# An antibody Fv against the amidohydrolase PncC

The surface this antibody covers on PncC, a nicotinamide-nucleotide amidohydrolase from Pseudomonadota, is a patch of helices bordered by loops and strands.

Target sequence: MLKRQWMLTTAESCTGGMIAAACTDLAGSSAWFERGFVTYSNEAKSDMLGVPAELIATHGAVSEPVARAMASGALQNSGAQVALSVTGIAGPSGGSPDKPVGTVWFGWATPNGVWSDMQRFDGDRAAVRAATVHHSITRLMELLSPPI

Starting design: VH: EVQLLESGGGLVQPGGSLRLSCAASGFTFSSFDMSWVRQAPGKGLEWVSSITSSGSRTYYADSVKGRFTISRDNSKNTLYLQMNSLRAEDTAVYYCARLKAFEGLTAGAFDVWGQGTTVTVSS VL: QAVLTQPASLSASPGASASLTCTLRSGLEVGYIPIYWYQQKPGSPPQYLLRYLSESQKQQGSGVPSRFSGSKDASANAGILLISGLQSEDEADYYCMIKWASTYVFGGGTKLTVL

Predicted starting complex, target first:
């Protein structure tokens, strides 16, 4: 982050701000952390990040298209050059057969494009949220690392 | 009436410097992010730089980073662009533009434009 | 590859419709990115026309006639400016724009001629 003078923004749903908290725990984080969005409701995803309401209606909030739209929207509605997003089902309720509890979609947006993946985490609500924070940051660091 | 009026354009040699000004009137200048957008003769629009309403953050196109500095004086309702190390490719009409954010969002459109001031970089 | 690609020119008859395209490069997806449109007449600064993300999230510029509208073609990765009921004063240059990674990017512009 600091070598490129890039700023990070976060778009969180199921983690409720935990990713932003993890980022700001580091001293000097104001040099690379720009802002965090907590879009816990579908309306907030549209209002704060500009996620198309039709996209949420078609695919659901926990989906690849919505995760990618959240990351893109966070980038567009901030001064950051890099964004990450998380939307998922931390539990204990809210799951379905095709999206069980522990299902989390991730998005990352950089100057070069948008990436996404899905994870299905085990454990209780706290375990799912903690694993989400870890995966989002770890994967971001891999995306920002130049290949050797 | 909302108005933006650019000044400070002129003829300058390569490597020279020039300072553009944009006088704002008819609106609360301190409430709006501002930008410079340029247009080379016979060419399209190119965003140059933006500054937040308070002046706390500045952003630059890669083509001008390290050479141009955007600033504002909210007490004088004036936007500035300091251009150093000028090159022939910086020759353009420079527009001052106001950014209007849409409700709930920080992104927006350039909704008000000045008439432009011409910068010519030639030996 | 340019971030936004627009055709250099387009011609259409008075009373007809014109569709102006703005194609995003690979790596960017038009479905998630608002497209801003501007009109510029010779000797004048540009004028904001409209912003289009989706049918539920679109905005017309102040005083812009309703015959100007936005849409997208996801299969072509393109934003579209539709001008219906073409009038002679619609002859102008048209630019698309996006914001991405703290910068603004314009397309190369399309010169619309009304014959």
């Amino acid at each position: 982050m600091l070598k490129r003078q890039w700023m990070l923004t976060t778009a969180e749903s199921c983690t409720g701000g935990m990713i932003a908290a993890a980022c700001t725990d580091l001293a000097g984080s104001s040099a690379w952390f720009e802002r965090g969005f907590v879009t816990y409701s579908n309306e907030a995803k549209s209002d704060m990040l500009g996620v198309p309401a039709e996209l949420i209606a078609t695919h659901g909030a926990v989906s690849e298209p919505v995760a990618r739209a959240m990351a893109s929207g966070a980038l567009q509605n901030s001064g950051a050059q890099v964004a990450l997003s998380v939307t998922g089902i931390a539990g204990p309720s809210g799951g379905s057969p095709d999206k069980p509890v522990g299902t989390v979609w991730f998005g990352w947006a950089t100057p070069n494009g948008v990436w996404s993946d899905m994870q299905r985490f085990d454990g209780d609500r706290a375990a799912v949220r903690a694993a989400t924070v870890h995966h989002s940051i770890t994967r971001l660091m891999e995306l920002l690392s130049p290949p050797i | 009436e909302v108005q933006l009026l650019e000044s400070g354009g002129g003829l300058v040699q390569p490597g020279g410097s020039l300072r553009l000004s944009c006088a704002a009137s008819g609106f609360t200048f301190s409430s709006f992010d501002m930008s410079w957008v340029r247009q080379a003769p016979g060419k399209g629009l190119e965003w140059v730089s933006s500054i937040t309403s308070s002046g706390s953050r500045t952003y630059y196109a890669d083509s001008v980073k390290g050479r141009f500095t955007i600033s504002r004086d909210n007490s004088k309702n004036t936007l500035y662009l300091q251009m150093n190390s000028l090159r022939a490719e910086d020759t353009a009409v420079y527009y001052c533009a106001r950014l209007k954010a849409f409700e709930g969002l920080t992104a927006g459109a350039f909704d008000v434009w000045g008439q432009g001031t011409t910068v010519t970089v030639s030996s | 590859q340019a971030v936004l690609t627009q055709p250099a020119s387009l011609s259409a008859s008075p009373g007809a419709s014109a569709s102006l395209t703005c194609t995003l490069r690979s790596g960017l997806e038009v479905g998630y990115i608002p497209i801003y449109w501007y009109q510029q007449k010779p000797g004048s600064p540009p004028q904001y026309l409209l912003r289009y993300l989706s049918e539920s999230q679109k905005q017309q510029g102040s005083g812009v006639p309703s015959r100007f509208s936005g849409s997208k073609d996801a299969s072509a990765n393109a934003g579209i400016l539709l001008i219906s009921g073409l009038q002679s004063e619609d002859e102008a240059d048209y630019y698309c724009m996006i914001k991405w990674a703290s910068t603004y990017v314009f397309g190369g512009g399309t010169k619309l001629t009304v014959l």

Numbering is sequential along each chain. Binder residues are marked heavy or light, and all others belong to the target. Every structure and outcome here comes from computation rather than measurement. Each round is compared with the parent sequence, the best design so far.

## The helical face and its rim

Round 1. Light Tyr32 lies against target Leu55, Arg68 and Ala69, and its backbone hydrogen-bonds to Gln76. Is light p.Tyr32Pro an improvement or a regression?

Prediction: Neither; it performs on par, and the parent sequence stays. Proline contacts Ala69 and Ser72 and keeps the backbone bond, suggesting that the aromatic ring is dispensable.

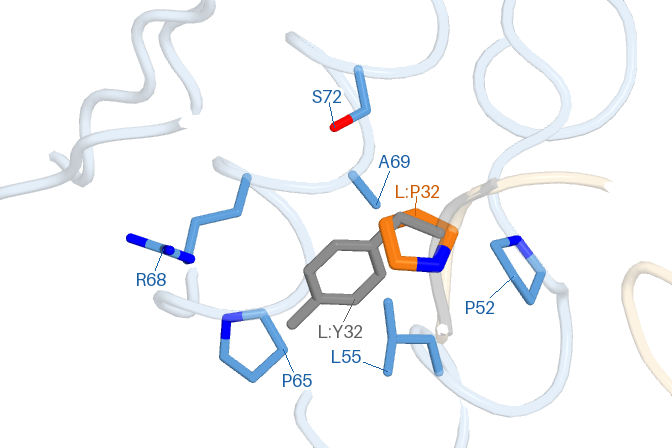
Light p.Tyr32Pro near Arg68, Ala69 and Ser72, with the old side chain gray, the new one orange and target residues blue. Throughout, dashed lines are the polar contacts of just the one model drawn; the text follows the consensus of the predictions, so the two can differ.

Round 2. Heavy Glu103 and light Tyr104 make no lasting target contact, and light Gly31 grazes Pro52. How does a variant with heavy p.Glu103Gly, light p.Gly31Glu and light p.Tyr104Arg fare?

Prediction: It fares better and becomes the parent sequence. No new residue steadily engages the target, and hydrogen bonds elsewhere both form and break, so the contacts leave the gain unexplained.

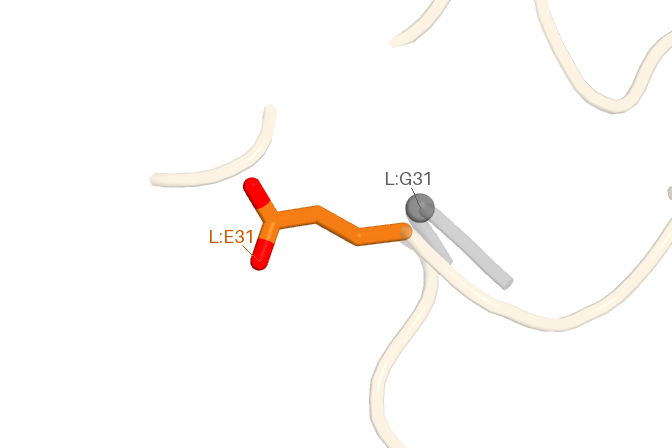
Light p.Gly31Glu, with no target residue close enough to draw.

Round 3. Heavy Tyr59 rests on Gly79, light Ser56 hydrogen-bonds to Ala53 and Glu54, and light Gln57 touches Gly50. Are heavy p.Tyr59Leu, light p.Ser56Arg and light p.Gln57Ser together expected to increase affinity?

Prediction: No; a decrease is expected, and they are dropped. Those contacts fade, as does the bond from light Ser54 to Glu54. Small hydroxyl side chains may suit this carboxylate better than a long arginine, though no substitution is isolated here.

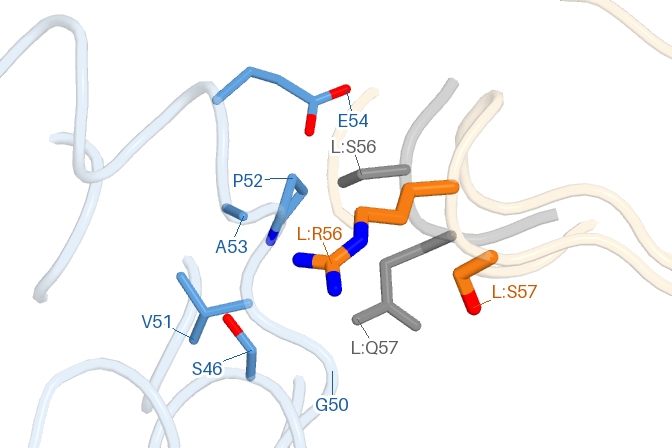
Light p.Ser56Arg and p.Gln57Ser near target Gly50, Ala53 and Glu54.

## Around target Gln76 and Asn77

Round 4. Light Pro34 leans on Gln76. Gain, loss or no change from light p.Pro34Asn?

Prediction: Gain, and it is carried forward. Asparagine hydrogen-bonds to Gln76 through both backbone and side chain. It probably satisfies the target's amide better than proline, which cannot donate a hydrogen bond.

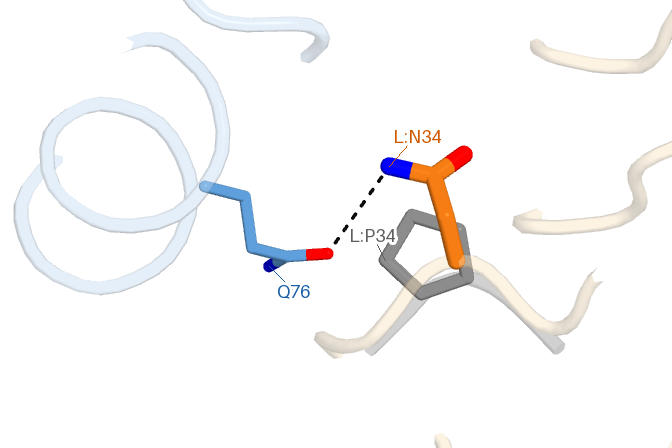
Light p.Pro34Asn beside target Gln76.

Round 5. Heavy Leu105 contacts Phe37 and Asn77, while heavy Ala101 and heavy Phe110 have no steady target partner. If we introduce heavy p.Ala101Ser, p.Leu105Gly and p.Phe110Met, should the binder improve?

Prediction: No, expect no meaningful change; the parent sequence stands. Glycine only brushes Arg35 and Asn77, and the other two remain unengaged. A new backbone bond between heavy Thr106 and Asn77 may compensate.

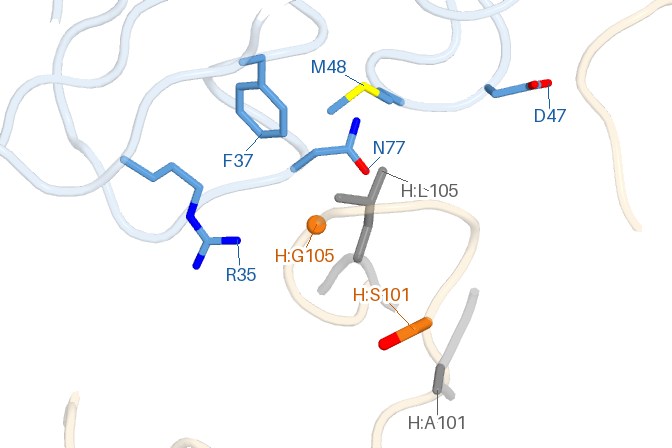
Heavy p.Leu105Gly and p.Ala101Ser, with target Arg35, Phe37 and Asn77.

Round 6. Does heavy p.Leu105Gly alone, removing the side chain that meets Phe37 and Asn77, improve, impair or maintain binding?

Prediction: It likely maintains binding and is not adopted. Only a faint contact with Asn77 remains, so the leucine seems to contribute little in this parent sequence.

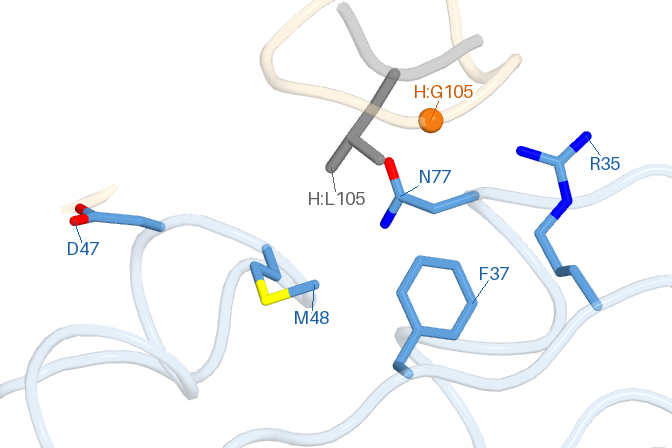
Heavy p.Leu105Gly near target Phe37 and Asn77.

## Target Arg68 and the surrounding surface

Round 7. Heavy Thr106 skims Arg35 and Asn77, light Glu29 forms a salt bridge with Arg68, and light Leu53 covers Pro52. Do heavy p.Thr106His, light p.Glu29Pro and light p.Leu53Pro bring an improvement or a regression?

Prediction: A regression, so they are discarded. Light Pro29 touches Val114, the other two lack steady contacts, and light Asn34 loses its side-chain bond to Gln76. Losing the salt bridge plausibly contributes.

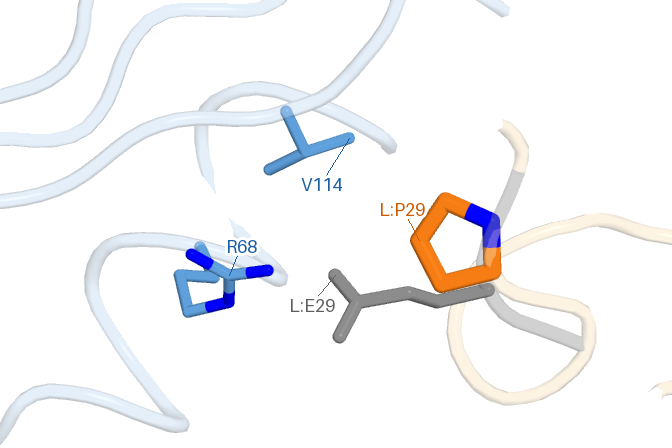
Light p.Glu29Pro near target Arg68 and Val114.

Round 8. Heavy Leu105 still meets Phe37 and Asn77, light Glu29 pairs with Arg68, and light Leu53 contacts Pro52. How do heavy p.Leu105Lys, light p.Glu29Lys and light p.Leu53Val fare together?

Prediction: They fare far worse and are dropped. Neither lysine finds a target partner, valine grazes Gly50, and bonds to Gln76 and Glu54 disappear. A positive charge near Arg68 may add repulsion.

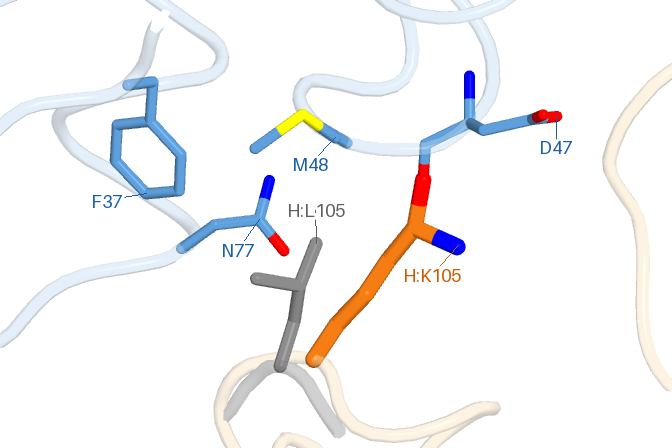
Heavy p.Leu105Lys near target Phe37, Met48 and Asn77.

Round 9. Light Gln57 touches Gly50 and hydrogen-bonds to the Ser46 backbone. Is light p.Gln57Gly expected to increase affinity?

Prediction: No; no change is expected, and the parent sequence stays. Both contacts vanish, but light Leu53 now reaches Gly50. This hints that the decline in round 3 came from its other substitutions.

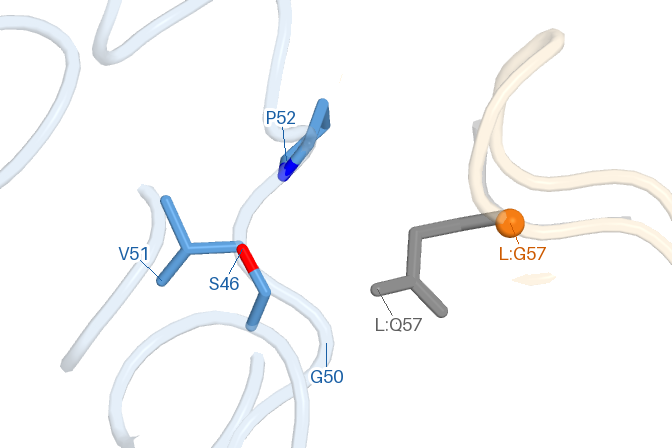
Light p.Gln57Gly near target Ser46 and Gly50.

Round 10. Heavy Thr106 lightly touches Arg35 and Asn77, light Ile33 brushes Gln76, and light Ala101 nestles against Gln81 and Pro111. Gain, loss or no change from heavy p.Thr106Asn, light p.Ile33Asn and light p.Ala101Ile?

Prediction: A large loss; none is kept. The binder cannot be placed reliably, so there are no contacts to interpret. Crowding at the alanine's site is one possible cause.

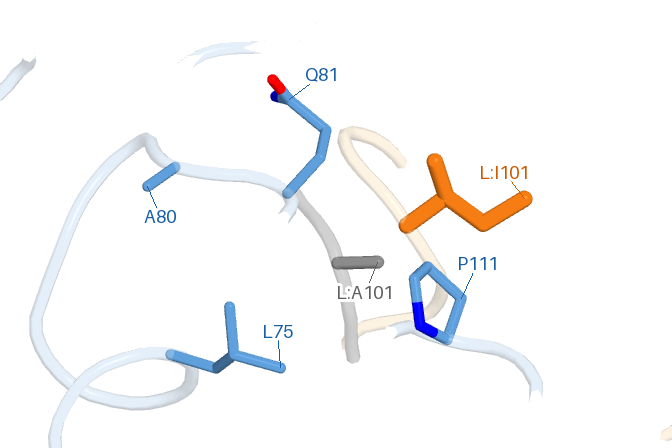
Light p.Ala101Ile near target Gln81 and Pro111.

Round 11. Heavy Gly104 has no stable contact, light Tyr32 meets Leu55, Arg68, Ala69 and Gln76, and light Ile33 grazes Gln76. Should heavy p.Gly104Leu, light p.Tyr32Leu and light p.Ile33Leu improve the binder?

Prediction: Yes, improvement is expected, and this becomes the parent sequence. Heavy Leu104 reaches Asp47. Light Leu32 fits against Arg68, Ala69, Ser72 and Val114, with backbone bonds to Ser72 and Gln76, while light Leu33 remains marginal. Closer packing may explain the gain, but no single substitution can be credited.

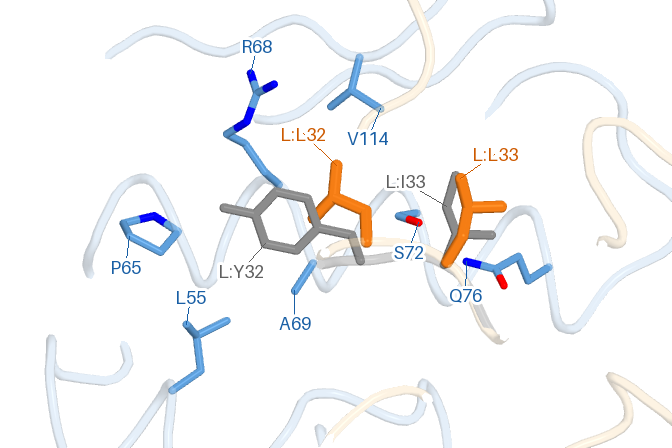
Light p.Tyr32Leu and p.Ile33Leu near target Arg68, Ser72, Gln76 and Val114.

## Target Glu54, Gln81 and Pro111

Round 12. Light Ser54 touches Pro52 and hydrogen-bonds to target Glu54. Does light p.Ser54Ile improve, impair or maintain binding?

Prediction: It likely impairs binding severely and is rejected. Isoleucine still meets Pro52 but has no hydroxyl for Glu54, and light Leu53, light Ser56 and light Gln57 each lose a contact. Its bulk probably shifts the loop.

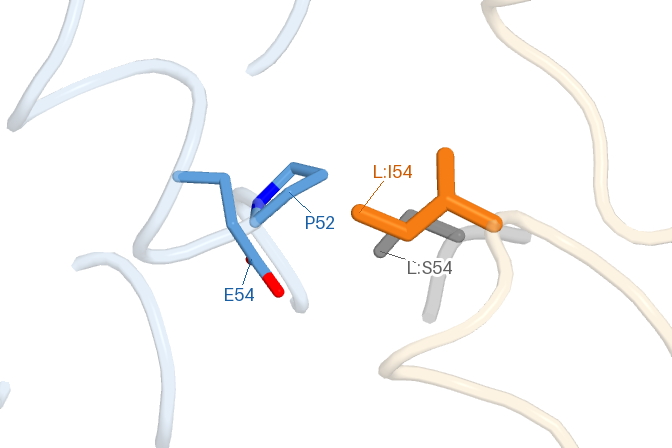
Light p.Ser54Ile beside target Pro52 and Glu54.

Round 13. Heavy Tyr59 rests on Gly79, heavy Leu105 now contacts Met48, Leu49, Gly50 and Asn77, and light Ser102 hydrogen-bonds to Gln81. Are heavy p.Tyr59Thr, heavy p.Leu105Ile and light p.Ser102Phe an improvement or a regression?

Prediction: A large regression; the parent sequence stands. Threonine disengages, isoleucine meets Asp47, Gly50 and Asn77, and phenylalanine lies on Gly79. Losing the Gln81 bond or the tyrosine contact could be responsible.

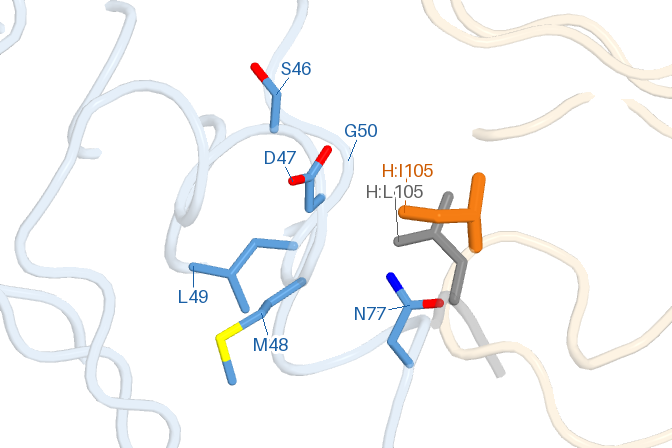
Heavy p.Leu105Ile near target Asp47, Gly50 and Asn77.

Round 14. Heavy Leu104 touches Asp47, and light Gly27 skims Asn112 and Gly113. Light Trp100 sits among Ser72, Leu75, Gln76, Ala109, Pro111 and Val114, hydrogen-bonding to the Thr110 backbone. How do heavy p.Leu104Met, light p.Gly27Tyr and light p.Trp100Leu fare?

Prediction: They fare far worse and are discarded. Tyrosine contacts Asn112, but methionine merely brushes Asn77, light Leu100 hardly reaches Pro111, and heavy Arg57 loses its salt bridge with Glu34. Vacating the tryptophan's pocket is the likeliest cause, though it is not tested alone.

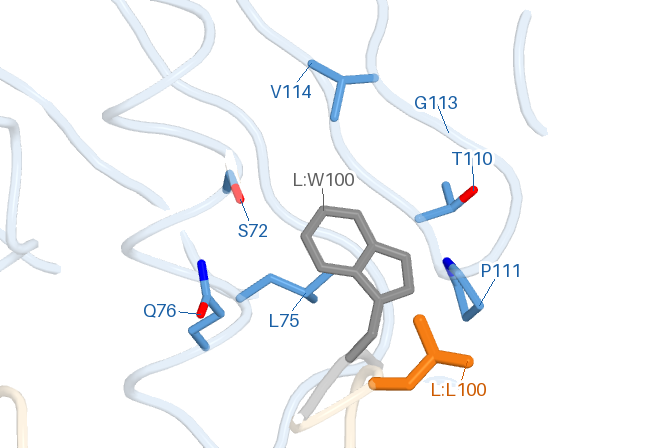
Light p.Trp100Leu near target Leu75, Pro111 and Val114.

## The whole interface

The best design combines rounds 2, 4 and 11 and is predicted to be far better than the start.

Final design: VH: EVQLLESGGGLVQPGGSLRLSCAASGFTFSSFDMSWVRQAPGKGLEWVSSITSSGSRTYYADSVKGRFTISRDNSKNTLYLQMNSLRAEDTAVYYCARLKAFGLLTAGAFDVWGQGTTVTVSS VL: QAVLTQPASLSASPGASASLTCTLRSGLEVELLNIYWYQQKPGSPPQYLLRYLSESQKQQGSGVPSRFSGSKDASANAGILLISGLQSEDEADYYCMIKWASTRVFGGGTKLTVL

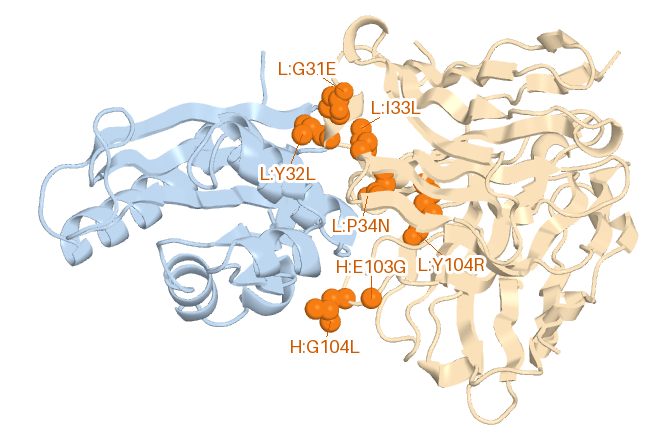
The final complex, with the target pale blue, the binder pale orange and side chains that differ from the start as orange spheres.

The predictions favor a large aromatic at light Trp100 and a hydrogen-bonding amide at light Asn34, facing target Gln76. Leucines at light 32 and heavy 104 add packing, although they are favored only as part of a group. Around this core, the predictions favor small hydroxyls at light Ser54 and light Ser56 for target Glu54, and an acid at light Glu29 for Arg68. They also favor compact residues at light Ala101 and light Ser102 beside Gln81, and the ring of heavy Tyr59 over Gly79.

Of these preferences, only light Asn34 and light Ser54 rest on single substitutions. Light Gln57 and heavy Leu105 tolerate glycine where tested. The changes to avoid appear to be bulk in place of the hydrogen-bonding serines, positive charge facing Arg68, and a smaller side chain in the tryptophan's pocket.